Client: The target is a bacterial DUF4911 domain-containing protein, and the site spans a helical face and neighbouring strands.

Target sequence: MPVPLPTIDDDALVWRRIRVPERDVGFVRGVLEASEGLACMFAEKGGDLMLVSPSSQEQRLDEVIDDLRVELGAIVTERGANGGRKREPSSDGHA

Starting antibody Fv: VH: QVQLVQSGAEVKKPGASVKVSCKASGYTFTFGLNSWVRQAPGQGLEWMGVIAQSRRPKYAQKLQGRVTMTTDTSTSTAYMELRSLRSDDTAVYYCARDDYGAAEVWGQGTTVTVSS VL: DIQMTQSPSSLSASVGDRVTITCRASEDIDGSLSWYQQKPGKAPKLLIYAATKLFTGVPSRFSGSGSGTDFTLTISSLQPEDFATYYCQQSYSETTFGQGTKLEIK

The two are predicted to dock like this:
Amino acid sequence: MPVPLPTIDDDALVWRRIRVPERDVGFVRGVLEASEGLACMFAEKGGDLMLVSPSSQEQRLDEVIDDLRVELGAIVTERGANGGRKREPSSDGHA
Amino acid sequence: QVQLVQSGAEVKKPGASVKVSCKASGYTFTFGLNSWVRQAPGQGLEWMGVIAQSRRPKYAQKLQGRVTMTTDTSTSTAYMELRSLRSDDTAVYYCARDDYGAAEVWGQGTTVTVSS
Amino acid sequence: DIQMTQSPSSLSASVGDRVTITCRASEDIDGSLSWYQQKPGKAPKLLIYAATKLFTGVPSRFSGSGSGTDFTLTISSLQPEDFATYYCQQSYSETTFGQGTKLEIK
Repeated sequence: MPVPLPTIDDDALVWRRIRVPERDVGFVRGVLEASEGLACMFAEKGGDLMLVSPSSQEQRLDEVIDDLRVELGAIVTERGANGGRKREPSSDGHA
Repeated sequence: QVQLVQSGAEVKKPGASVKVSCKASGYTFTFGLNSWVRQAPGQGLEWMGVIAQSRRPKYAQKLQGRVTMTTDTSTSTAYMELRSLRSDDTAVYYCARDDYGAAEVWGQGTTVTVSS
Repeated sequence: DIQMTQSPSSLSASVGDRVTITCRASEDIDGSLSWYQQKPGKAPKLLIYAATKLFTGVPSRFSGSGSGTDFTLTISSLQPEDFATYYCQQSYSETTFGQGTKLEIK
């Protein structure tokens, strides 16, 4: 069950959930490892990846993601940032 | 809130080139992909290519060699140039913003008519 | 390249009907699929992305399902403003669109 990171302090972090072909997960990992300090990658199932980055790296992260999308056909299924998305836990039914 | 406004209609002769502009407003030309899609009269949608802010493009294979896509971040404008025009290039040309893997915001379309 | 085949190519339905439109990919696209609505003379509008996610502002009567090669757009209760042509699009490898499905209201 992939959960948007509503518990992440979005003053300090940004996150992107992306989907790539499963065969390309190793390539994405390699790109991130070569991009020191950019993001941590969490693989949930096959090509379903969560990338978490300091908010100071947000533009750099999005540039890398866009290049991956051109190269691999990656899509962004969810994203969180200040000013981009609401971060309330209303999806759990608390309302 | 983001809007894409395209340049006006064009009438061209075979062999000429056309360059369509697509200006973003609403102050968010900072990331994402700029896609170009065309639609011939009475036909479906045809993807032409995409360009990232790094200026890295990828073009539909049938158009490779005839199309150039560029961006100008200082003016928040994307451009698509199609060269060596043929009558079957007559279509409405759309630009779109693609922040997630789908075209979320579309321009109004630019009609290009190629006739002798 | 990946072929996207929509069915039916056209259909007629009444206000209030449940309508389904299918899109079949020639190979596994792992949920990298979107749906668009296009009315005559207008640019397409995004309805669904990532196969199942409803785009902001789209009425909740629209839903998407499927993964792999078989995908469905459902309109749970057809409204008069839903007559349009609907397109699927895969973004898994070198984007392609389906041929479109024209929905006419009886």

Consultant: Every structure and outcome here reflects a computed view of the interface rather than an experiment. Numbering runs sequentially along each chain. I call antibody residues heavy or light; all others are the target's.

Client: Heavy Gly32 hydrogen-bonds to Asp66 through its backbone, heavy Leu33 rests against Asp66, Arg69 and Val70, and light Lys53 contacts Thr77 and salt-bridges Glu78. What do heavy Gly32Tyr, heavy Leu33Phe and light Lys53Arg do?

Consultant: The mutant ranks far lower than the start, our incumbent, and has no reliable pose. Two new rings may crowd the target helix, though no swap is isolated.

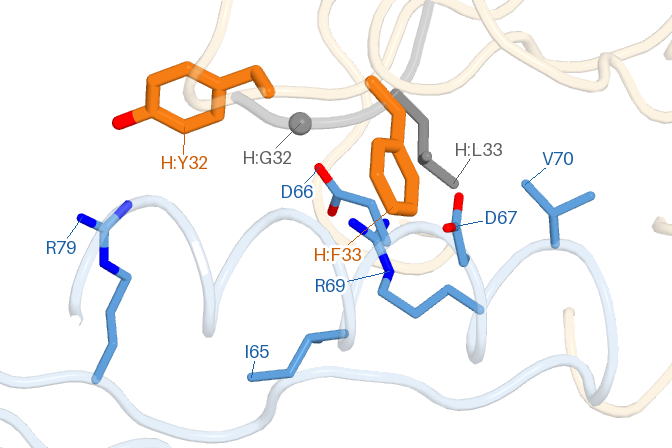
Heavy Gly32Tyr and Leu33Phe are overlaid on the earlier pose, old side chains gray, new ones orange, and target residues including Asp66 and Val70 blue. Dashes in these pictures mark polar contacts in a single prediction; the text counts only contacts that most of the models share.

Client: Heavy Phe31 lies against Asp62 and Arg79. How about heavy Phe31Glu with heavy Leu33His?

Consultant: Predicted affinity decreases sharply, and placement becomes uncertain. Glutamate may repel Asp62, while histidine probably replaces leucine's nonpolar packing poorly.

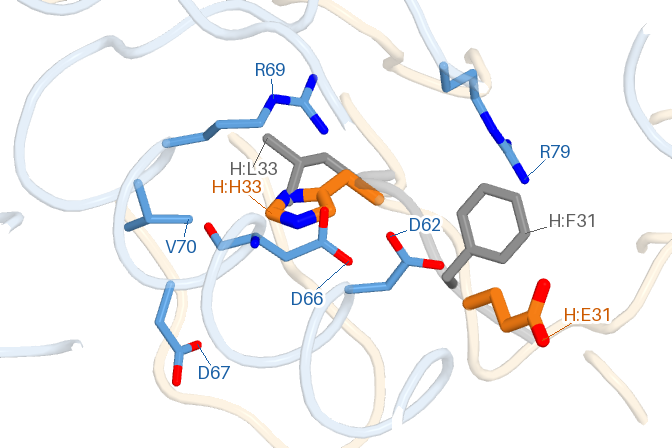
Heavy Phe31Glu and Leu33His are overlaid on the earlier pose near target Asp62 and Val70.

Client: Heavy Tyr100 pairs backbones with Val76 and leans on Val76 and Arg79. What of heavy Tyr100Met, Phe31Val and Leu33Phe?

Consultant: They are predicted to destabilize the complex greatly. No dependable pose emerges, perhaps because three packing side chains change shape at once.

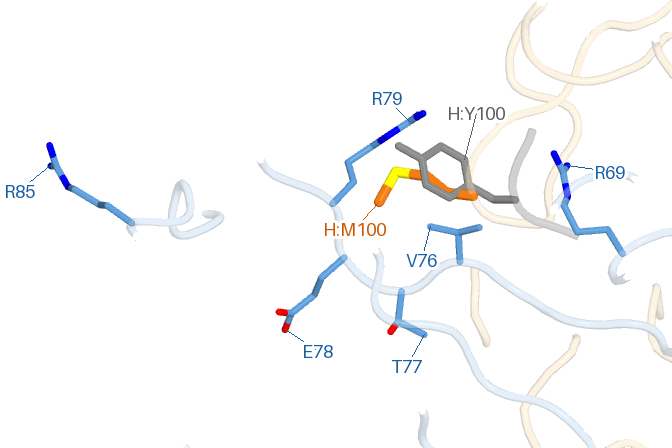
Heavy Tyr100Met appears with target Val76 and Arg79.

Client: And heavy Phe31Met with Tyr100Ala, replacing both rings that meet Arg79?

Consultant: That ranks far lower, without a trustworthy pose. Losing aromatic surface against the arginine is a plausible cause.

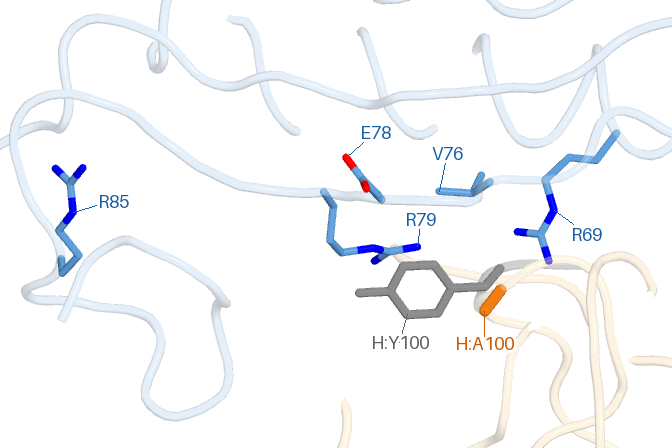
Heavy Tyr100Ala is shown near target Arg69, Val76 and Arg79.

Client: Heavy Ala52 grazes Asp66, Asp67 and Val70, heavy Ser54 has no lasting contact, and heavy Asp98 holds Arg69 by a salt bridge and backbone hydrogen bond. What about heavy Ala52Glu, Ser54Asn and Asp98Gln?

Consultant: The set is predicted to be strongly deleterious, leaving the pose unresolved. Neutral glutamine cannot form the salt bridge, and glutamate may be unwelcome beside two target aspartates.

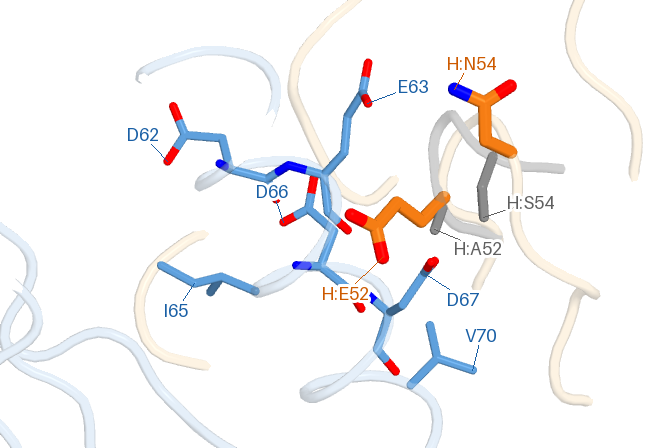
Heavy Ala52Glu and Ser54Asn are overlaid on the earlier pose near target Asp66 and Asp67.

Client: Heavy Pro57 brushes Val70, and heavy Gly101 skims Arg69, Ile75 and Val76. How do heavy Pro57Thr and Gly101Tyr fare?

Consultant: Predicted affinity increases, making this the incumbent. The threonine remains marginal, but the tyrosine covers Val76, Glu78 and Arg79. The pose shifts: heavy Arg56 gains a salt bridge to Asp67, heavy Phe31 leaves Arg79, and heavy Tyr100 loses its backbone pairing. Filling space beside the strand probably helps, though the swaps share the credit.

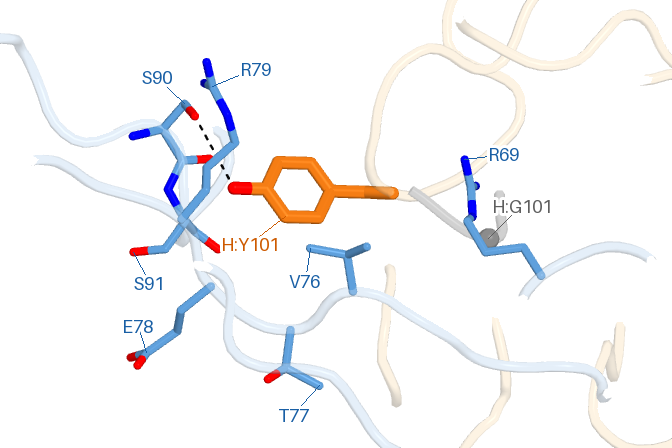
Heavy Gly101Tyr appears by target Val76, Glu78 and Arg79, with the old binder overlaid on the new pose.

Client: Now heavy Phe31 meets Asp62, heavy Gly32 still bonds to Asp66, and light Phe55 grazes Asp92. What follows from heavy Phe31Leu, heavy Gly32Arg and light Phe55Leu?

Consultant: They are predicted to be neutral, so the incumbent stays. The arginine contacts Asp62 and salt-bridges Asp66, while neither leucine engages. Its closeness to positive Arg69, and loss of the light Lys53 salt bridge, may cancel the gain.

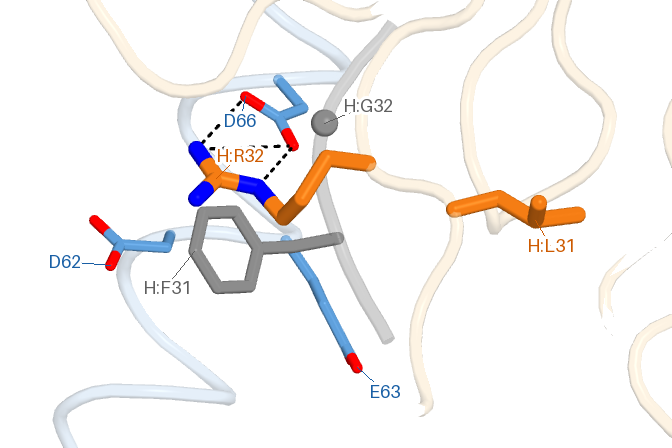
Heavy Gly32Arg and Phe31Leu are drawn with target Asp62, Glu63 and Asp66.

Client: Heavy Asp99 just reaches Asp66 and Arg69, and light Asp30 sits against Arg19. What if both lengthen, as heavy Asp99Glu and light Asp30Glu?

Consultant: The mutant ranks higher and becomes the incumbent. Heavy Glu99 keeps the same faint contacts, and light Glu30 only brushes Val20, Pro21 and Glu22. These contacts don't explain the improvement.

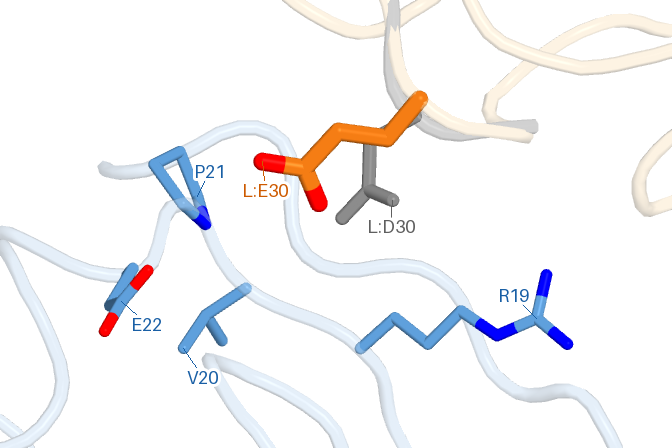
Light Asp30Glu is shown beside target Arg19 through Glu22.

Client: Heavy Tyr100 now bonds to Arg69 through its backbone, and both touches and hydrogen-bonds Arg79. Light Ser32 meets Ile75, while light Tyr92 rests on Pro21 and hydrogen-bonds Arg23. What about heavy Tyr100Val, light Ser32His and light Tyr92Asp?

Consultant: Predicted affinity decreases steeply. Valine contacts Val76 and Arg79, and histidine Arg19 and Ile75, but aspartate abandons Pro21 and Arg23. Light Lys53 also loses its contacts. Giving up these light-chain footholds may be the main cost.

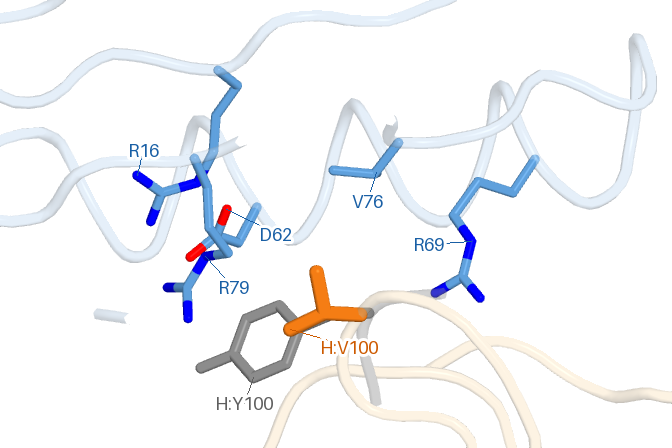
Heavy Tyr100Val appears among target Arg69, Val76 and Arg79.

Client: Heavy Lys58 hydrogen-bonds to Val70's backbone. How does heavy Lys58Trp do, with heavy Phe31His beside Asp62?

Consultant: It ranks lower. Histidine keeps the Asp62 contact and tryptophan spreads over Asp67, Val70 and Glu71, but the lysine's bond disappears, as does one from heavy Ser54 to Asp67. This acidic patch may suit a flexible positive group better than a bulky ring.

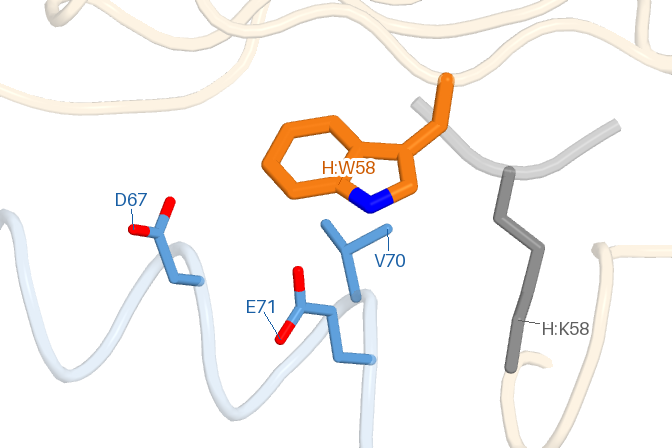
Heavy Lys58Trp is drawn with target Asp67, Val70 and Glu71.

Client: And heavy Phe31Leu with Ser54Ala, at those contacts with Asp62 and Asp67 respectively?

Consultant: Predicted affinity is essentially unchanged, and neither swap is kept. Leucine reaches Gln59, Asp62 and Glu63. Alanine loses the hydrogen bond, but heavy Arg55 forms a salt bridge with Asp67, possibly compensating.

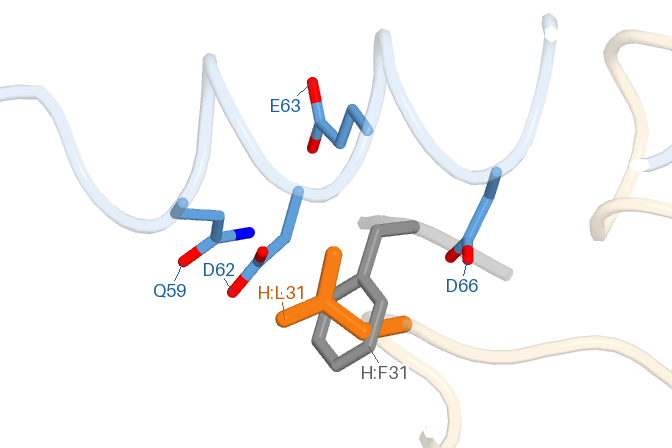
Heavy Phe31Leu appears beside target Gln59, Asp62 and Glu63.

Client: What about heavy Asp98Ser and Tyr100Glu, changing the salt bridge to Arg69 and the ring against Arg79?

Consultant: They rank about level with the incumbent, which stays. Serine hydrogen-bonds to Arg69 and glutamate salt-bridges Arg79. Each arginine retains a polar partner, which may explain the tolerance.

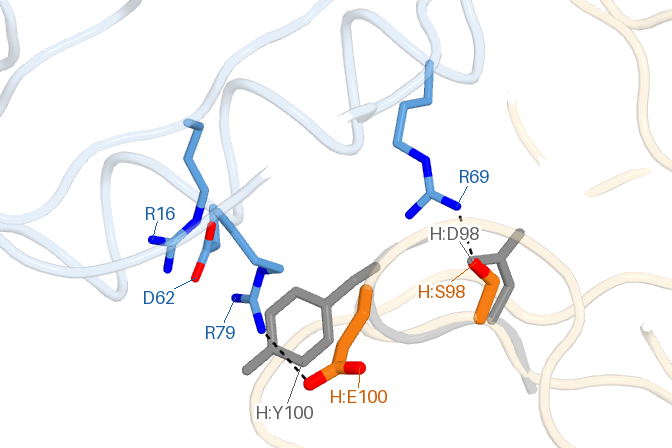
Heavy Asp98Ser and Tyr100Glu are shown with target Arg69 and Arg79.

Client: Heavy Leu33 still nestles against Asp66, Arg69 and Val70, and light Tyr49, in the framework, skims Val76 and Thr77. What do heavy Leu33Lys and light Tyr49Phe give?

Consultant: They are predicted to destabilize the complex severely. Phenylalanine keeps the same glancing contacts, whereas lysine loses the packing and brings positive charge near Arg69, making it the likelier culprit.

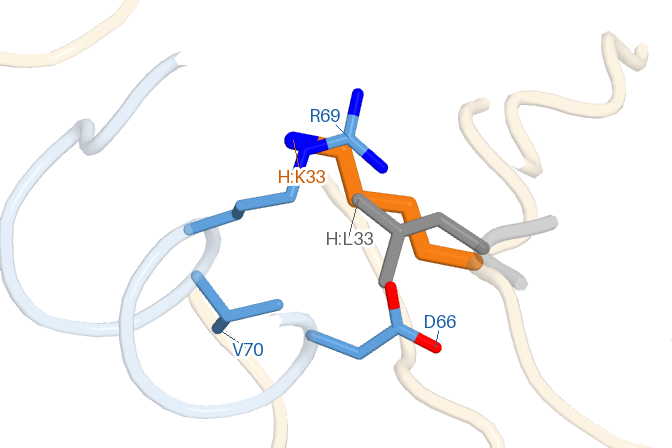
Heavy Leu33Lys is drawn with target Asp66, Arg69 and Val70.

Client: Heavy Tyr101 lies on Val76 and Arg79, and light Tyr92 engages Pro21 and Arg23. How about heavy Tyr101Ser with light Tyr92Arg?

Consultant: The pair is predicted to be deleterious. Serine touches Ile75 and bonds to Val76's backbone, while arginine hardly reaches Pro21, Leu72 and Gly73. New backbone bonds elsewhere apparently cannot replace the two rings.

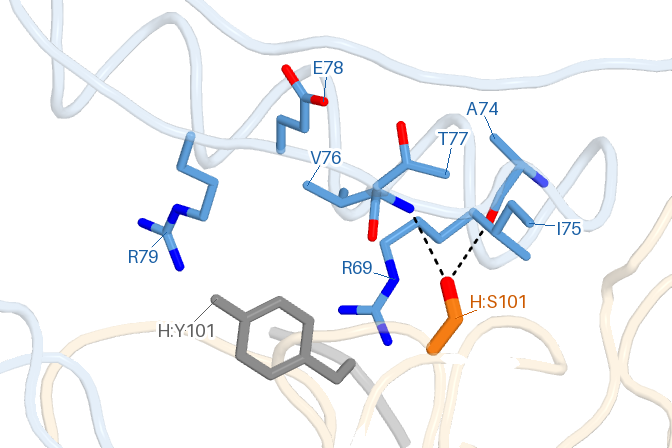
Heavy Tyr101Ser appears alongside target Ile75, Val76 and Arg79.

Client: Suppose heavy Tyr100Phe removes the hydroxyl by Arg79, and light Tyr49Gln alters the faint contact with Val76 and Thr77?

Consultant: Predicted affinity decreases. Phenylalanine contacts Arg16, Val76 and Arg79 without hydrogen bonding, and glutamine bonds to Val76's backbone. Losing the Arg79 hydrogen bond may matter, but so may the vanished bridge from light Lys53 to Glu78.

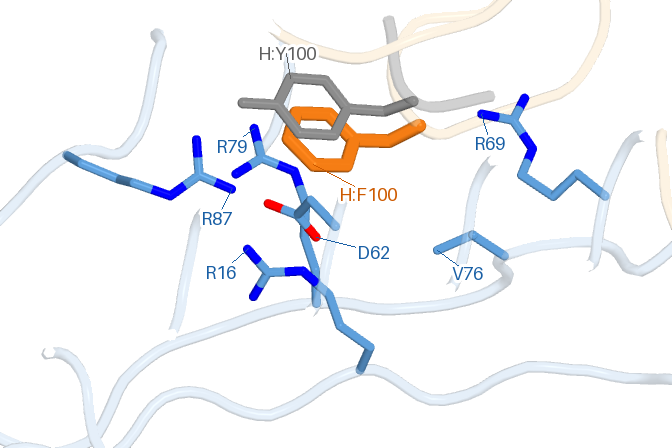
Heavy Tyr100Phe is shown among target Arg16, Val76 and Arg79.

Client: Heavy Thr30 grazes Gln59 and Glu63, and heavy Asp98 pairs with Arg69. What of heavy Thr30Pro and Asp98Phe?

Consultant: This mutant ranks far lower. Proline settles against Gln59, but phenylalanine scarcely meets Arg69. Unlike serine, it offers that charge no hydrogen bond, a likely cost, although proline could also strain its loop.

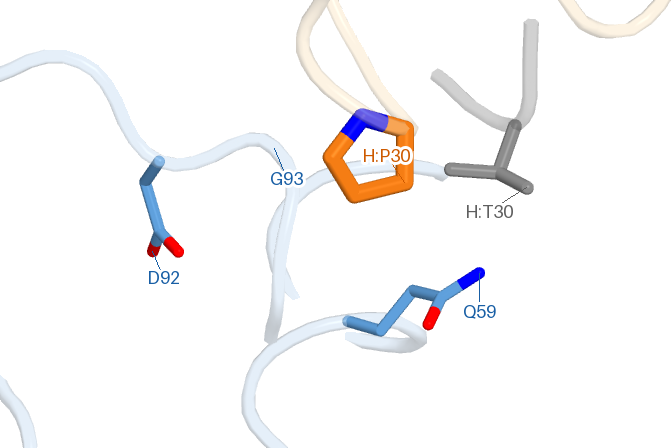
Heavy Thr30Pro appears near target Gln59.

Client: Heavy Phe31 contacts Asp62, heavy Ala102 brushes Arg69, and light Phe55 now has no consistent partner. What about heavy Phe31Thr, heavy Ala102Ile and light Phe55Gln?

Consultant: They are predicted to stabilize the complex, and all enter the incumbent. Threonine keeps Asp62, isoleucine reaches Arg79, and glutamine stays unengaged. Light Glu30 gains a bond to Glu22's backbone, and light Tyr92 leans on Arg23. The added packing may outweigh hydrogen bonds lost elsewhere, but no swap can be singled out.

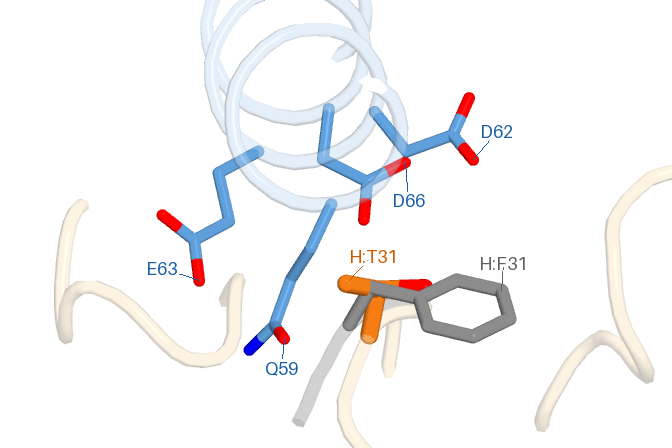
Heavy Phe31Thr is drawn with target Gln59, Asp62 and Glu63.

Client: Heavy Tyr100 now hydrogen-bonds Arg16, and holds Arg79 by packing and a backbone bond. Light Ser32 skims Ile75. How do heavy Tyr100Gly and light Ser32Trp compare?

Consultant: They are predicted to be highly deleterious. Tryptophan covers Arg19 through Pro21 and Gly73 through Ile75, yet glycine loses touch with the target. The missing tyrosine probably costs more than that surface repays, though tryptophan's bulk might also hurt.

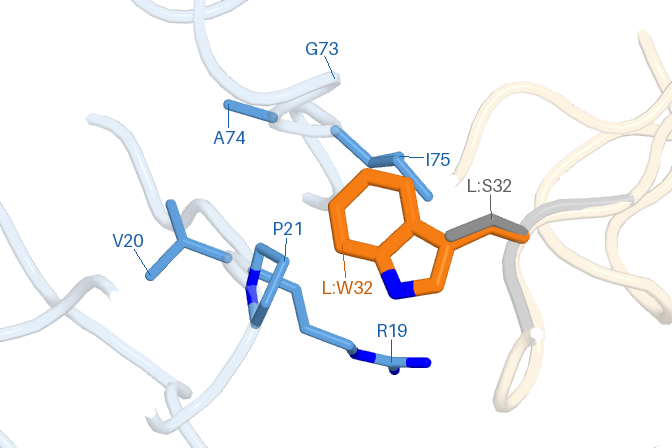
Light Ser32Trp appears by target Arg19, Pro21 and Ile75, with the old binder overlaid on the new pose.

Client: Which design is best overall?

Consultant: The incumbent carrying heavy Phe31Thr, Pro57Thr, Asp99Glu, Gly101Tyr and Ala102Ile, plus light Asp30Glu and Phe55Gln. It ranks far higher than the start, with a confidently predicted interface.

Its sequence: VH: QVQLVQSGAEVKKPGASVKVSCKASGYTFTTGLNSWVRQAPGQGLEWMGVIAQSRRTKYAQKLQGRVTMTTDTSTSTAYMELRSLRSDDTAVYYCARDEYYIAEVWGQGTTVTVSS VL: DIQMTQSPSSLSASVGDRVTITCRASEDIEGSLSWYQQKPGKAPKLLIYAATKLQTGVPSRFSGSGSGTDFTLTISSLQPEDFATYYCQQSYSETTFGQGTKLEIK

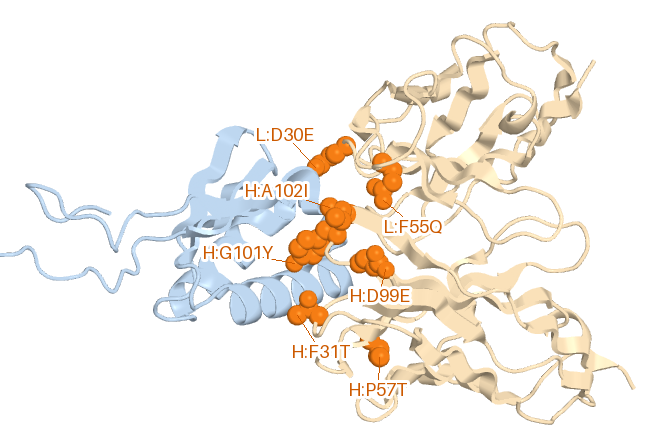
The whole final complex shows the target pale blue, the binder pale orange, and side chains differing from the start as orange spheres.

Client: So what does this target want from a binder?

Consultant: Along the helix, the predictions favor leucine at heavy 33 against Arg69 and Val70, and aspartate or another small polar partner for Arg69 at heavy 98. Positive heavy Arg56 and Lys58 suit the acidic patch of Asp67 and Glu71. Heavy 31 need not be aromatic.

They also favor substantial side chains in the third heavy loop. Heavy Tyr101 ends up against Asp62, Ile65, Arg69 and Val76, while heavy Tyr100 and Ile102 meet Arg79. Heavy 100 seems to need both packing and polarity, from tyrosine or possibly glutamate. Light Tyr92 supplies a ring and hydrogen bond at Pro21 and Arg23.

Judging from combined swaps, avoid charge or rings at heavy 33, a hydrophobic ring at heavy 98, tiny or nonpolar residues at heavy 100, and charged replacements for light Tyr92.